# Designing a nanobody against ClpXP protease specificity-enhancing factor

Target, ClpXP protease specificity-enhancing factor from Sutterellaceae (possibly a single domain): MQQSTLVLPLSRPEFKPYIVQALLDWCENEGFTPYMVAVVDDFTQVPREYVNRDDDSIVLCVSREATHQFQIEPEEIRFHARFGETSHEIIIPMNRVAALFPKENPDLMSYFPVTPTTPGQQQNKAAETNDDEDIPVFTKV

Starting nanobody, numbered sequentially like the target: QVQLQESGGGLVQAGGSLRLSCAVSGIVLKFLRMYWYRQAPGKQRELVAIIKRNSDADYADSAKGRFTISRDNTKNTVYLQMDNLKPEDTAVYYCNARFYEYEYWGQGTQVTVSS

The two are predicted to dock like this:
Amino acid sequence: MQQSTLVLPLSRPEFKPYIVQALLDWCENEGFTPYMVAVVDDFTQVPREYVNRDDDSIVLCVSREATHQFQIEPEEIRFHARFGETSHEIIIPMNRVAALFPKENPDLMSYFPVTPTTPGQQQNKAAETNDDEDIPVFTKV
Amino acid sequence: QVQLQESGGGLVQAGGSLRLSCAVSGIVLKFLRMYWYRQAPGKQRELVAIIKRNSDADYADSAKGRFTISRDNTKNTVYLQMDNLKPEDTAVYYCNARFYEYEYWGQGTQVTVSS
Repeated sequence: MQQSTLVLPLSRPEFKPYIVQALLDWCENEGFTPYMVAVVDDFTQVPREYVNRDDDSIVLCVSREATHQFQIEPEEIRFHARFGETSHEIIIPMNRVAALFPKENPDLMSYFPVTPTTPGQQQNKAAETNDDEDIPVFTKV
Repeated sequence: QVQLQESGGGLVQAGGSLRLSCAVSGIVLKFLRMYWYRQAPGKQRELVAIIKRNSDADYADSAKGRFTISRDNTKNTVYLQMDNLKPEDTAVYYCNARFYEYEYWGQGTQVTVSS
């Protein structure tokens, strides 16, 4: 048993963007490909054919190579990415981020609580999920 | 490492019941689609039950009305309750998990139903 108790302000929603950034930096420094899991709601902007109908989840590659204009804000994550042949603007409310993991080693997954989005200045409509038991990933070599 | 460990198999008389467990480690169960398969000697592996991430379940015709798949996310464990067992249910039962592109298998647990 190695772990001493690490006390973090994990219950504070304002801390989550810093953890997300730290995990992304860690992946980049280790040469890992970061994948993000989000639970889609009306305020989440993603292409709907890639959302899993079981639980409205989506898995997104958030590496520097796969994203353009990637920004972490206290309220949301924004970036552009290609899905198939089409570029999409992606907007994920921070409260809807469920996990981050390296593609190369998913057992290193970090998990976050998902909470309902408090109405504010975010005006996106959720895309309806198409179907699918598994959500495909678009990874460029 | 993501690992699946089945337990709860054994020898039971026809008409009896068993509950199989599949303990998941290395990943949180709520992100997984979970399956039970079985393979009788000399036969192909066949799907028995599915439990989706939202806990909706589906069953093969041979299992409907007799088997119930369930999950307990707090224990990171999936169950297969098997009632009214028949000799033709004799097989090695495998737990299978799918997450995105990833697939994981347990090593199986033997169920033997005597007539």

All structures and binding effects described here come from computation rather than experiment.

## 1. Tyr35 to Ile and Tyr102 to His

Substituting Ile for the nanobody's Tyr35 and His for its Tyr102 is predicted to destabilize the complex. In the starting design, Tyr102 of CDR3 rests against target Pro106 and hydrogen-bonds to the backbone of target Lys103, while Tyr35 of CDR1 has no consistent partner. The candidate cannot be placed reliably on the target, and either substitution could be responsible.

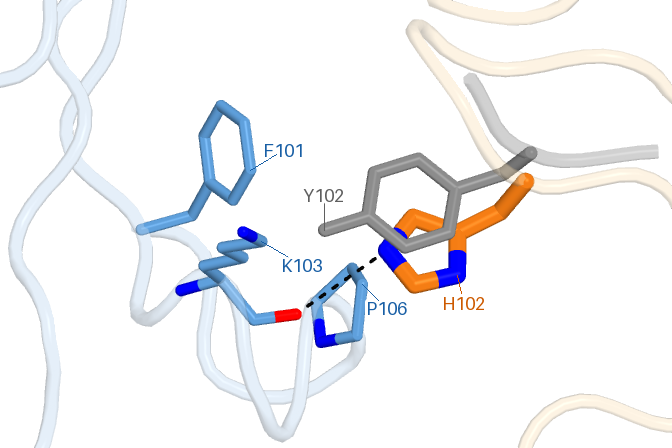
Nanobody Tyr102 to His beside target Phe101, Lys103 and Pro106, with the old side chain gray, the new one orange and target residues blue. Each close-up shows one of several predicted models, with close polar atoms joined by dashes; only those that persist from model to model count as bonds in the text.

## 2. Ile27 to Lys and Tyr35 to Phe

Changing Ile27 to Lys and Tyr35 to Phe, both in CDR1, gives a predicted loss. Ile27 only grazes target Met109 and Tyr111, and no dependable binding arrangement emerges for the candidate. Lysine may be ill suited to those largely nonpolar neighbours, or nanobody Tyr35 may matter indirectly. The starting design remains the current lead.

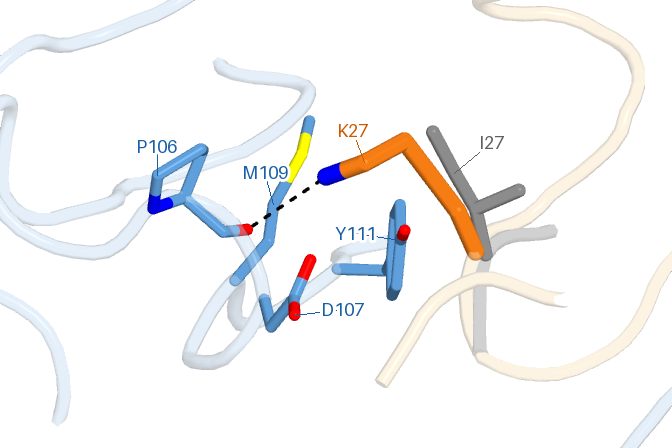
Ile27 to Lys, with target Pro106, Asp107, Met109 and Tyr111.

## 3. Val28 to Leu and Lys52 to Tyr

For Val28 to Leu in CDR1 together with Lys52 to Tyr in CDR2, the predicted effect is positive. Like the valine, Leu28 lies against target Tyr111 and hydrogen-bonds to it through the backbone. Tyr52 takes over the lysine's contact with target Asp54.

Their partners are unchanged, so the contacts do not explain the gain, although a longer aliphatic side chain or a broad ring may fit more closely. Both substitutions pass into the current lead.

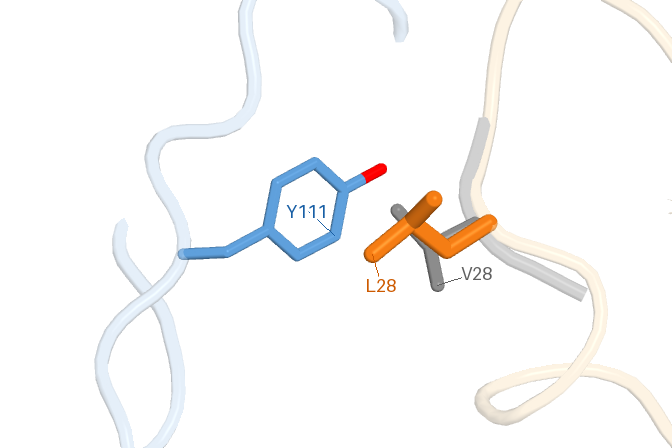
Val28 to Leu, with target Tyr111.

## 4. Phe31 to Val and Tyr102 to Ile

Replacing Phe31 with Val and Tyr102 with Ile is predicted to destabilize the complex severely. Phe31 of CDR1 covers a hydrophobic patch formed by target Ala98, Ala99, Met109 and Tyr111, and Tyr102 in the current lead meets target Phe101 as well as Lys103 and Pro106. The candidate's placement is uncertain. Small branched side chains probably cannot span the surface these rings cover.

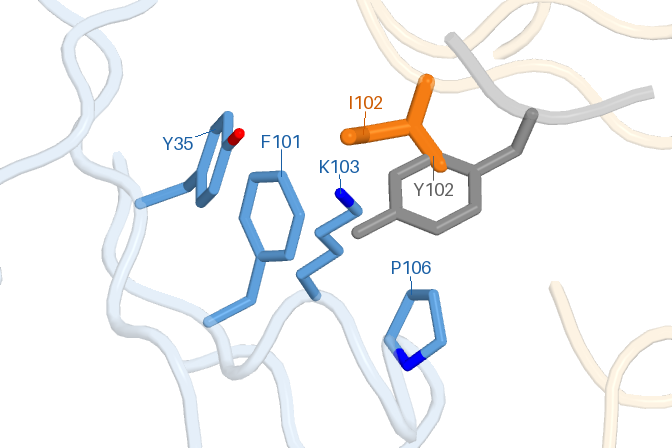
Tyr102 to Ile, with target Tyr35, Phe101, Lys103 and Pro106.

## 5. Phe99 to Leu and Tyr100 to His

A large predicted loss follows when CDR3 receives Phe99 to Leu and Tyr100 to His. Phe99 normally sits against target Phe101 and Met109, and Tyr100 against target Tyr35 and Val59. No convincing complex is modelled. Leucine is smaller than the ring it replaces and histidine is more polar, so either could weaken this hydrophobic contact.

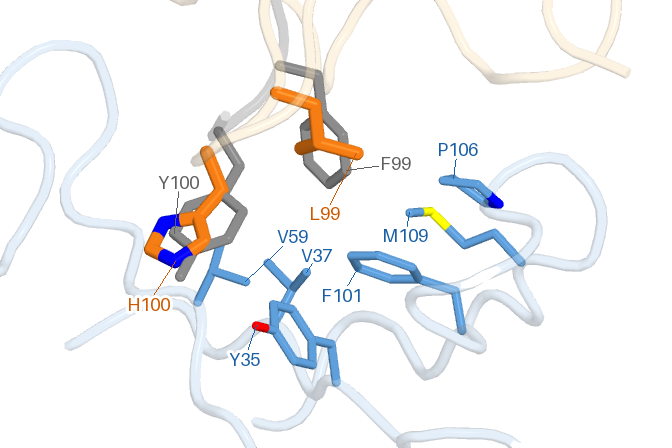
Phe99 to Leu and Tyr100 to His, with target Tyr35, Val37, Val59, Phe101, Pro106 and Met109.

## 6. Ile27 to Val and Phe99 to Leu

The predicted effect of pairing Ile27 to Val with Phe99 to Leu is negative. Val27 only brushes target Tyr111, while Leu99 keeps target Met109 but trades target Phe101 for Pro106.

Elsewhere, nanobody Tyr100 picks up target Val37 and Phe101, and the backbone of nanobody Val2 bonds to target Asp107. Nanobody Arg53, however, loses its hydrogen bonds to target Asp54 and Ser57. The interface seems to rearrange at a net cost, and the current lead stands.

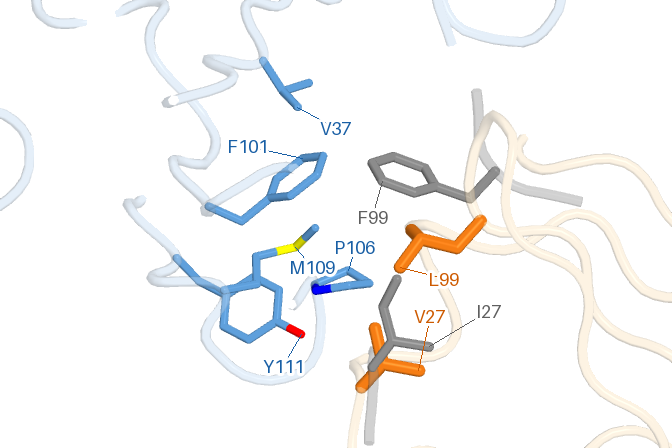
Phe99 to Leu and Ile27 to Val, with target Val37, Phe101, Pro106, Met109 and Tyr111.

## 7. Arg53 to Lys

Arg53 to Lys, alone in CDR2, is predicted to stabilize the complex greatly. Lysine retains the arginine's salt bridge and packing with target Asp55, its hydrogen bond to target Ser57 and its backbone hydrogen bond to target Asp54. It also adds packing against that Asp54.

The contact change is modest for so large an effect, but a compact ammonium group may fit this acidic loop better than a broad guanidinium. The candidate becomes the current lead.

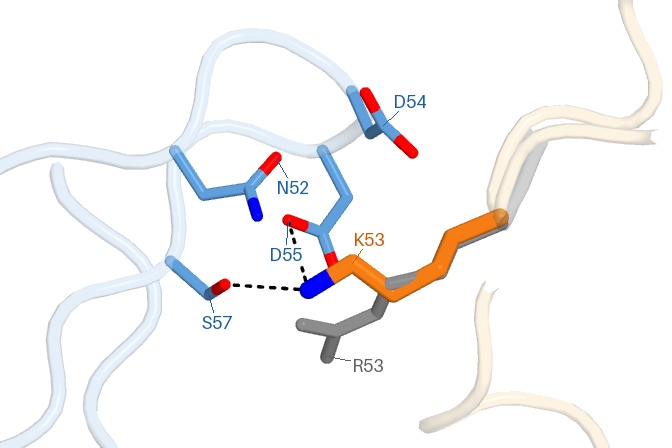
Arg53 to Lys, with target Asn52, Asp54, Asp55 and Ser57.

## 8. Tyr52 to Glu and Tyr102 to His

Combining Tyr52 to Glu with Tyr102 to His brings a large predicted loss. The binding geometry is left unresolved. Nanobody Tyr52 lies on target Asp54, so glutamate would plausibly bring like charges together. Histidine at 102 may also fall short of the tyrosine's bond to the target Lys103 backbone, and the two effects cannot be separated.

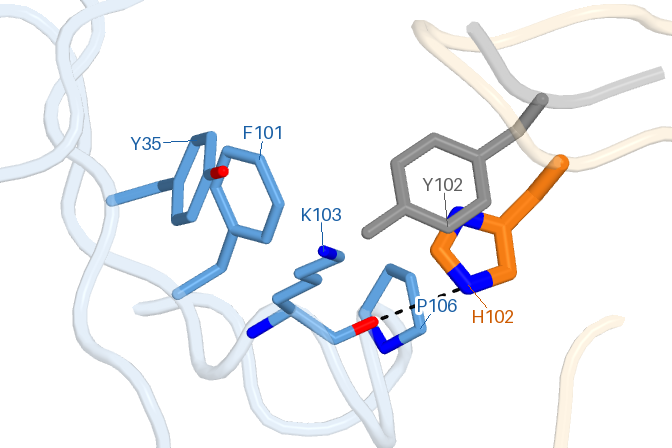
Tyr102 to His, with target Tyr35, Phe101, Lys103 and Pro106.

## 9. Asn54 to Phe

With nanobody Asn54 changed to Phe, the predicted effect is strongly negative. This CDR2 asparagine nestles against target Asp54 and hydrogen-bonds to its backbone, whereas the candidate has no well-defined position on the target. A phenyl ring cannot make that bond and may crowd the loop. Because the substitution stands alone, the loss belongs to this position.

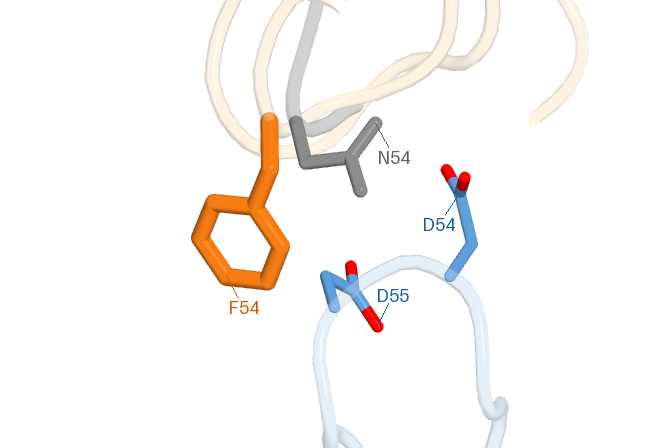
Nanobody Asn54 to Phe, with target Asp54 and Asp55.

## 10. Tyr100 to Pro and Tyr102 to Asp

Tyr100 to Pro and Tyr102 to Asp together are predicted to destabilize the complex sharply. CDR3 gives up the rings that meet target Tyr35, Val59, Phe101 and Pro106, and no trustworthy structure of the complex results. Proline could distort the nanobody loop, while aspartate would set a charge against mostly nonpolar surface.

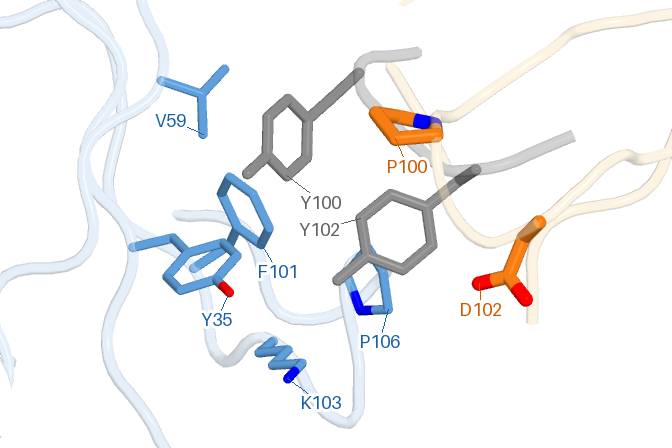
Tyr100 to Pro and Tyr102 to Asp, overlaid on the current lead's pose, with target Tyr35, Val59, Phe101, Lys103 and Pro106.

## 11. Lys53 to Gly

Reducing Lys53 to Gly produces a predicted loss. The salt bridge to target Asp55 and the hydrogen bonds to target Ser57 and Asp54 disappear, leaving only a glancing contact with Asp54, and the nanobody shifts on the target. This suggests that the lysine helps fix CDR2 against the acidic loop, so it stays in the current lead.

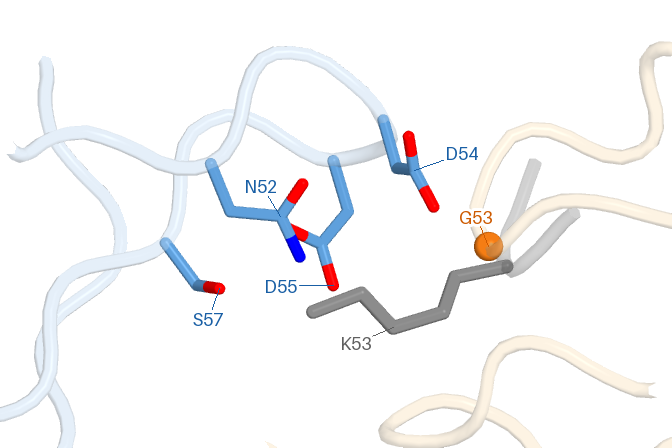
Lys53 to Gly, with target Asn52, Asp54, Asp55 and Ser57.

## 12. Leu28 to Met and Tyr102 to Val

The candidate carrying Leu28 to Met and Tyr102 to Val shows a large predicted loss. Its orientation on the target is unclear. Methionine could in principle cover target Tyr111 as leucine does, but valine has no hydroxyl to offer the target Lys103 backbone. Suspicion therefore falls on nanobody position 102, though neither substitution is tested alone.

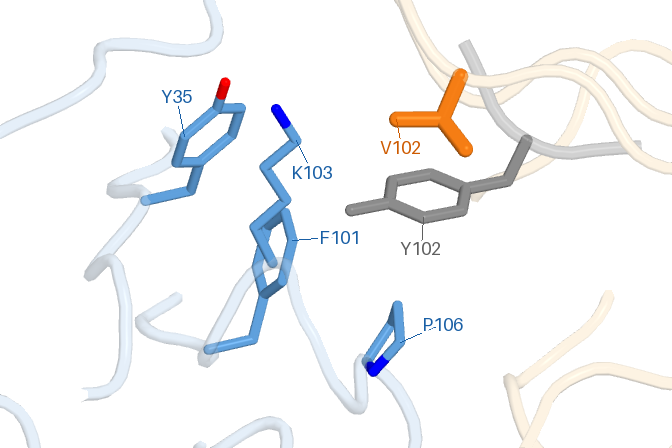
Tyr102 to Val, with target Tyr35, Phe101, Lys103 and Pro106.

## 13. Ile27 to Leu

The predicted effect of Ile27 to Leu is neutral. Whereas isoleucine skims target Met109 and Tyr111, leucine settles against target Pro106 and Met109. The firmer contact brings no evident advantage, perhaps because this position is peripheral to the interface. The current lead keeps Ile27.

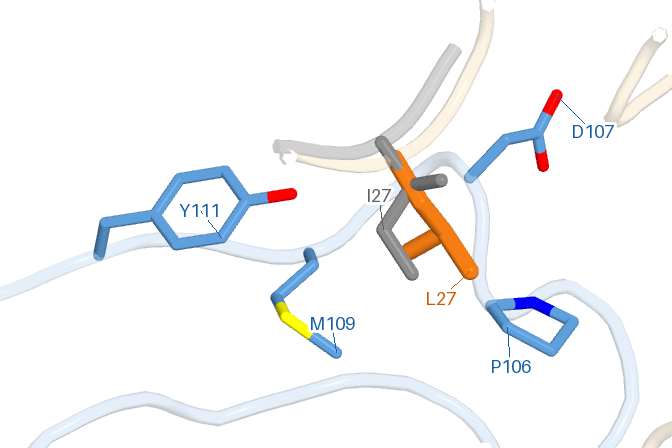
Ile27 to Leu, with target Pro106, Asp107, Met109 and Tyr111.

## 14. Arg33 to Gln and Lys53 to Arg

Introducing Arg33 to Gln in CDR1 and Lys53 to Arg in CDR2 is predicted to destabilize the complex. Arg33 forms a salt bridge with target Asp54, which neutral glutamine scarcely reaches. Arg53 now bridges to both target Asp54 and Asp55 and touches target Asn52, but lacks the lysine's bond to target Ser57.

Candidate 7 already favors lysine over arginine here, so the cost of Gln33 itself remains uncertain.

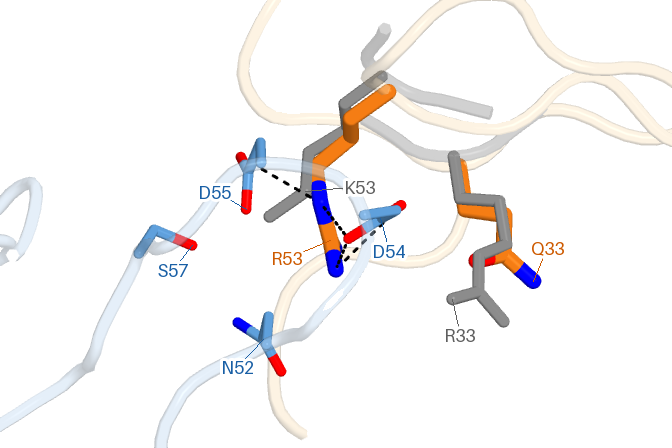
Lys53 to Arg and Arg33 to Gln, with target Asn52, Asp54, Asp55 and Ser57.

## 15. Asn54 to Val and Phe99 to Tyr

For nanobody Asn54 to Val with Phe99 to Tyr, the predicted effect is strongly negative. No clear binding mode is found. Valine, like the phenylalanine of candidate 9, lacks an amide to bond with the target Asp54 backbone. Tyrosine adds a hydroxyl where Phe99 of the current lead meets target Val37, Phe101 and Met109, which may be a further liability.

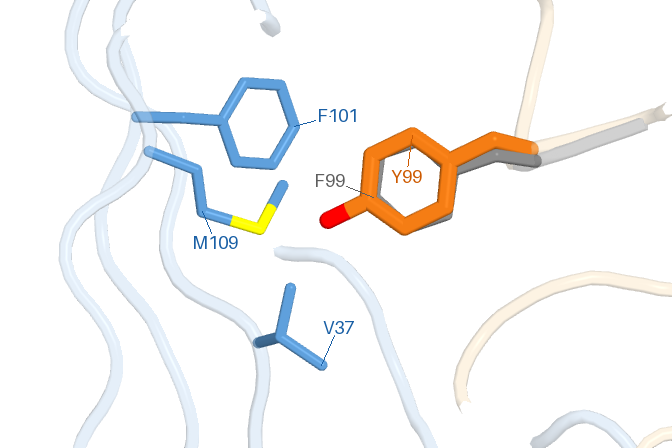
Phe99 to Tyr, overlaid on the current lead's pose, with target Val37, Phe101 and Met109.

## 16. Leu28 to Lys and Tyr100 to Arg

Leu28 to Lys and Tyr100 to Arg jointly give a large predicted loss. The original side chains lie on target Tyr111 and on target Tyr35 and Val59, respectively, and the candidate cannot be positioned with any certainty. Burying charges at these uncharged sites probably costs more in lost hydration than the contacts repay.

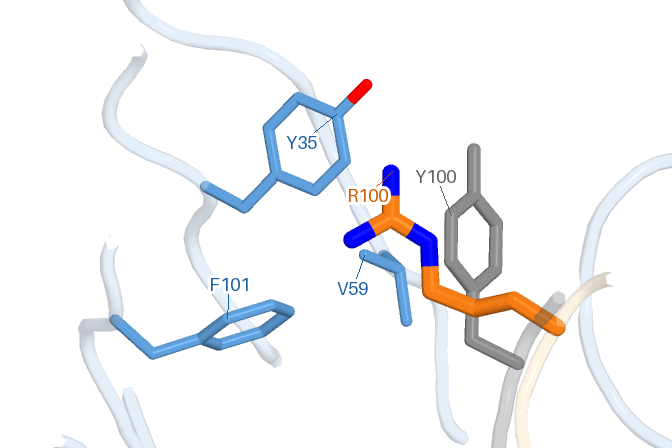
Tyr100 to Arg, overlaid on the current lead's pose, with target Tyr35, Val59 and Phe101.

## 17. Gly26 to Ser and Tyr52 to Ile

Changing Gly26 to Ser and Tyr52 to Ile is predicted to destabilize the complex heavily. Gly26 of CDR1 hardly reaches target Asp107, while Tyr52 rests on target Asp54. The modelled arrangement is unreliable. Serine may restrict a backbone shape that glycine allows, or branched, nonpolar isoleucine may suit the aspartate less well than tyrosine or the original lysine.

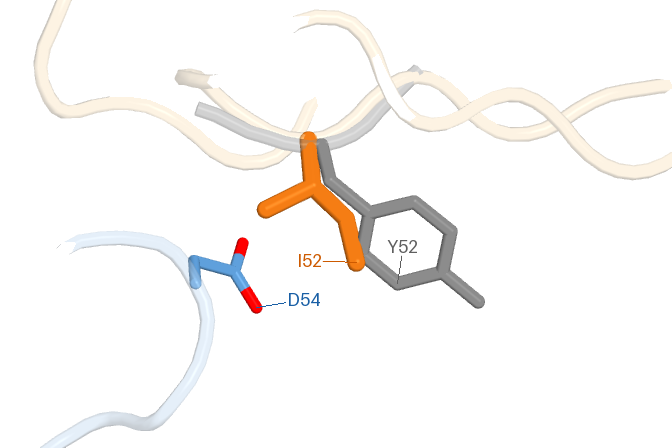
Tyr52 to Ile, overlaid on the current lead's pose, with target Asp54.

## 18. Phe99 to Ser

Phe99 to Ser on its own causes a large predicted loss. A small polar side chain replaces the ring that meets target Val37, Phe101 and Met109, and no credible placement remains. Serine probably leaves this hydrophobic patch unfilled. Read with the leucine and tyrosine candidates, the result points to phenylalanine as the best fit tried.

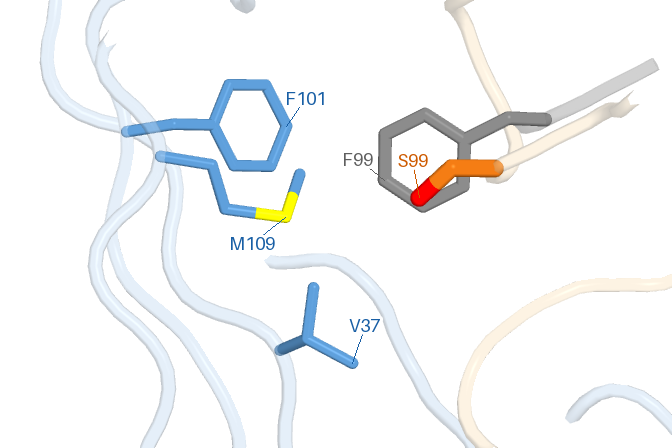
Phe99 to Ser, with target Val37, Phe101 and Met109.

## The final design and what the target favors

The best design is candidate 7, which carries Val28 to Leu, Lys52 to Tyr and Arg53 to Lys. It shows a large predicted gain over the start, with moderate confidence in the modelled interface.

Final nanobody: QVQLQESGGGLVQAGGSLRLSCAVSGILLKFLRMYWYRQAPGKQRELVAIIYKNSDADYADSAKGRFTISRDNTKNTVYLQMDNLKPEDTAVYYCNARFYEYEYWGQGTQVTVSS

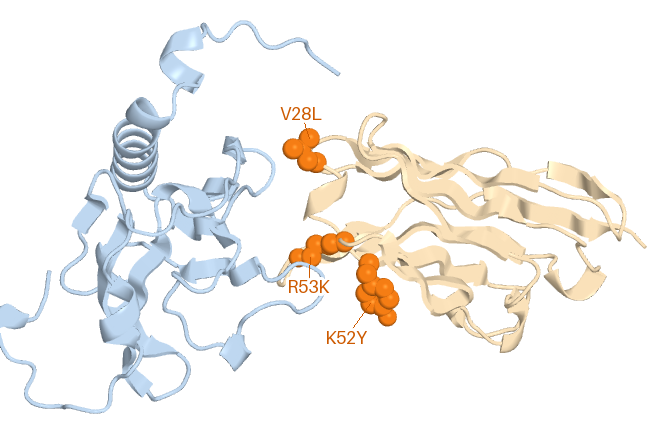
The final complex, with the target pale blue, the nanobody pale orange and side chains that differ from the start as orange spheres.

On the target's hydrophobic surface, the predictions favor large uncharged side chains. Nanobody Phe99 covers target Val37, Phe101 and Met109, and has the most direct support. Phe31 covers target Val37, Ala98, Ala99 and Tyr111, Leu28 meets target Tyr111, and Tyr100 meets target Tyr35 and Val59. Tyr102 combines ring packing on target Phe101 and Pro106 with a bond to the target Lys103 backbone. These last four positions change only in pairs, so their individual importance is less certain.

At the acidic loop containing target Asp54 and Asp55, the predictions favor positive charge and hydrogen bonding. Nanobody position 53 does best with lysine rather than arginine or glycine, supported by Arg33, Tyr52 and the small polar Asn54 around it.

The predictions argue against shrinking the aromatic side chains, placing charges on the hydrophobic surface, bringing an acid to the acidic loop or making nanobody position 54 nonpolar.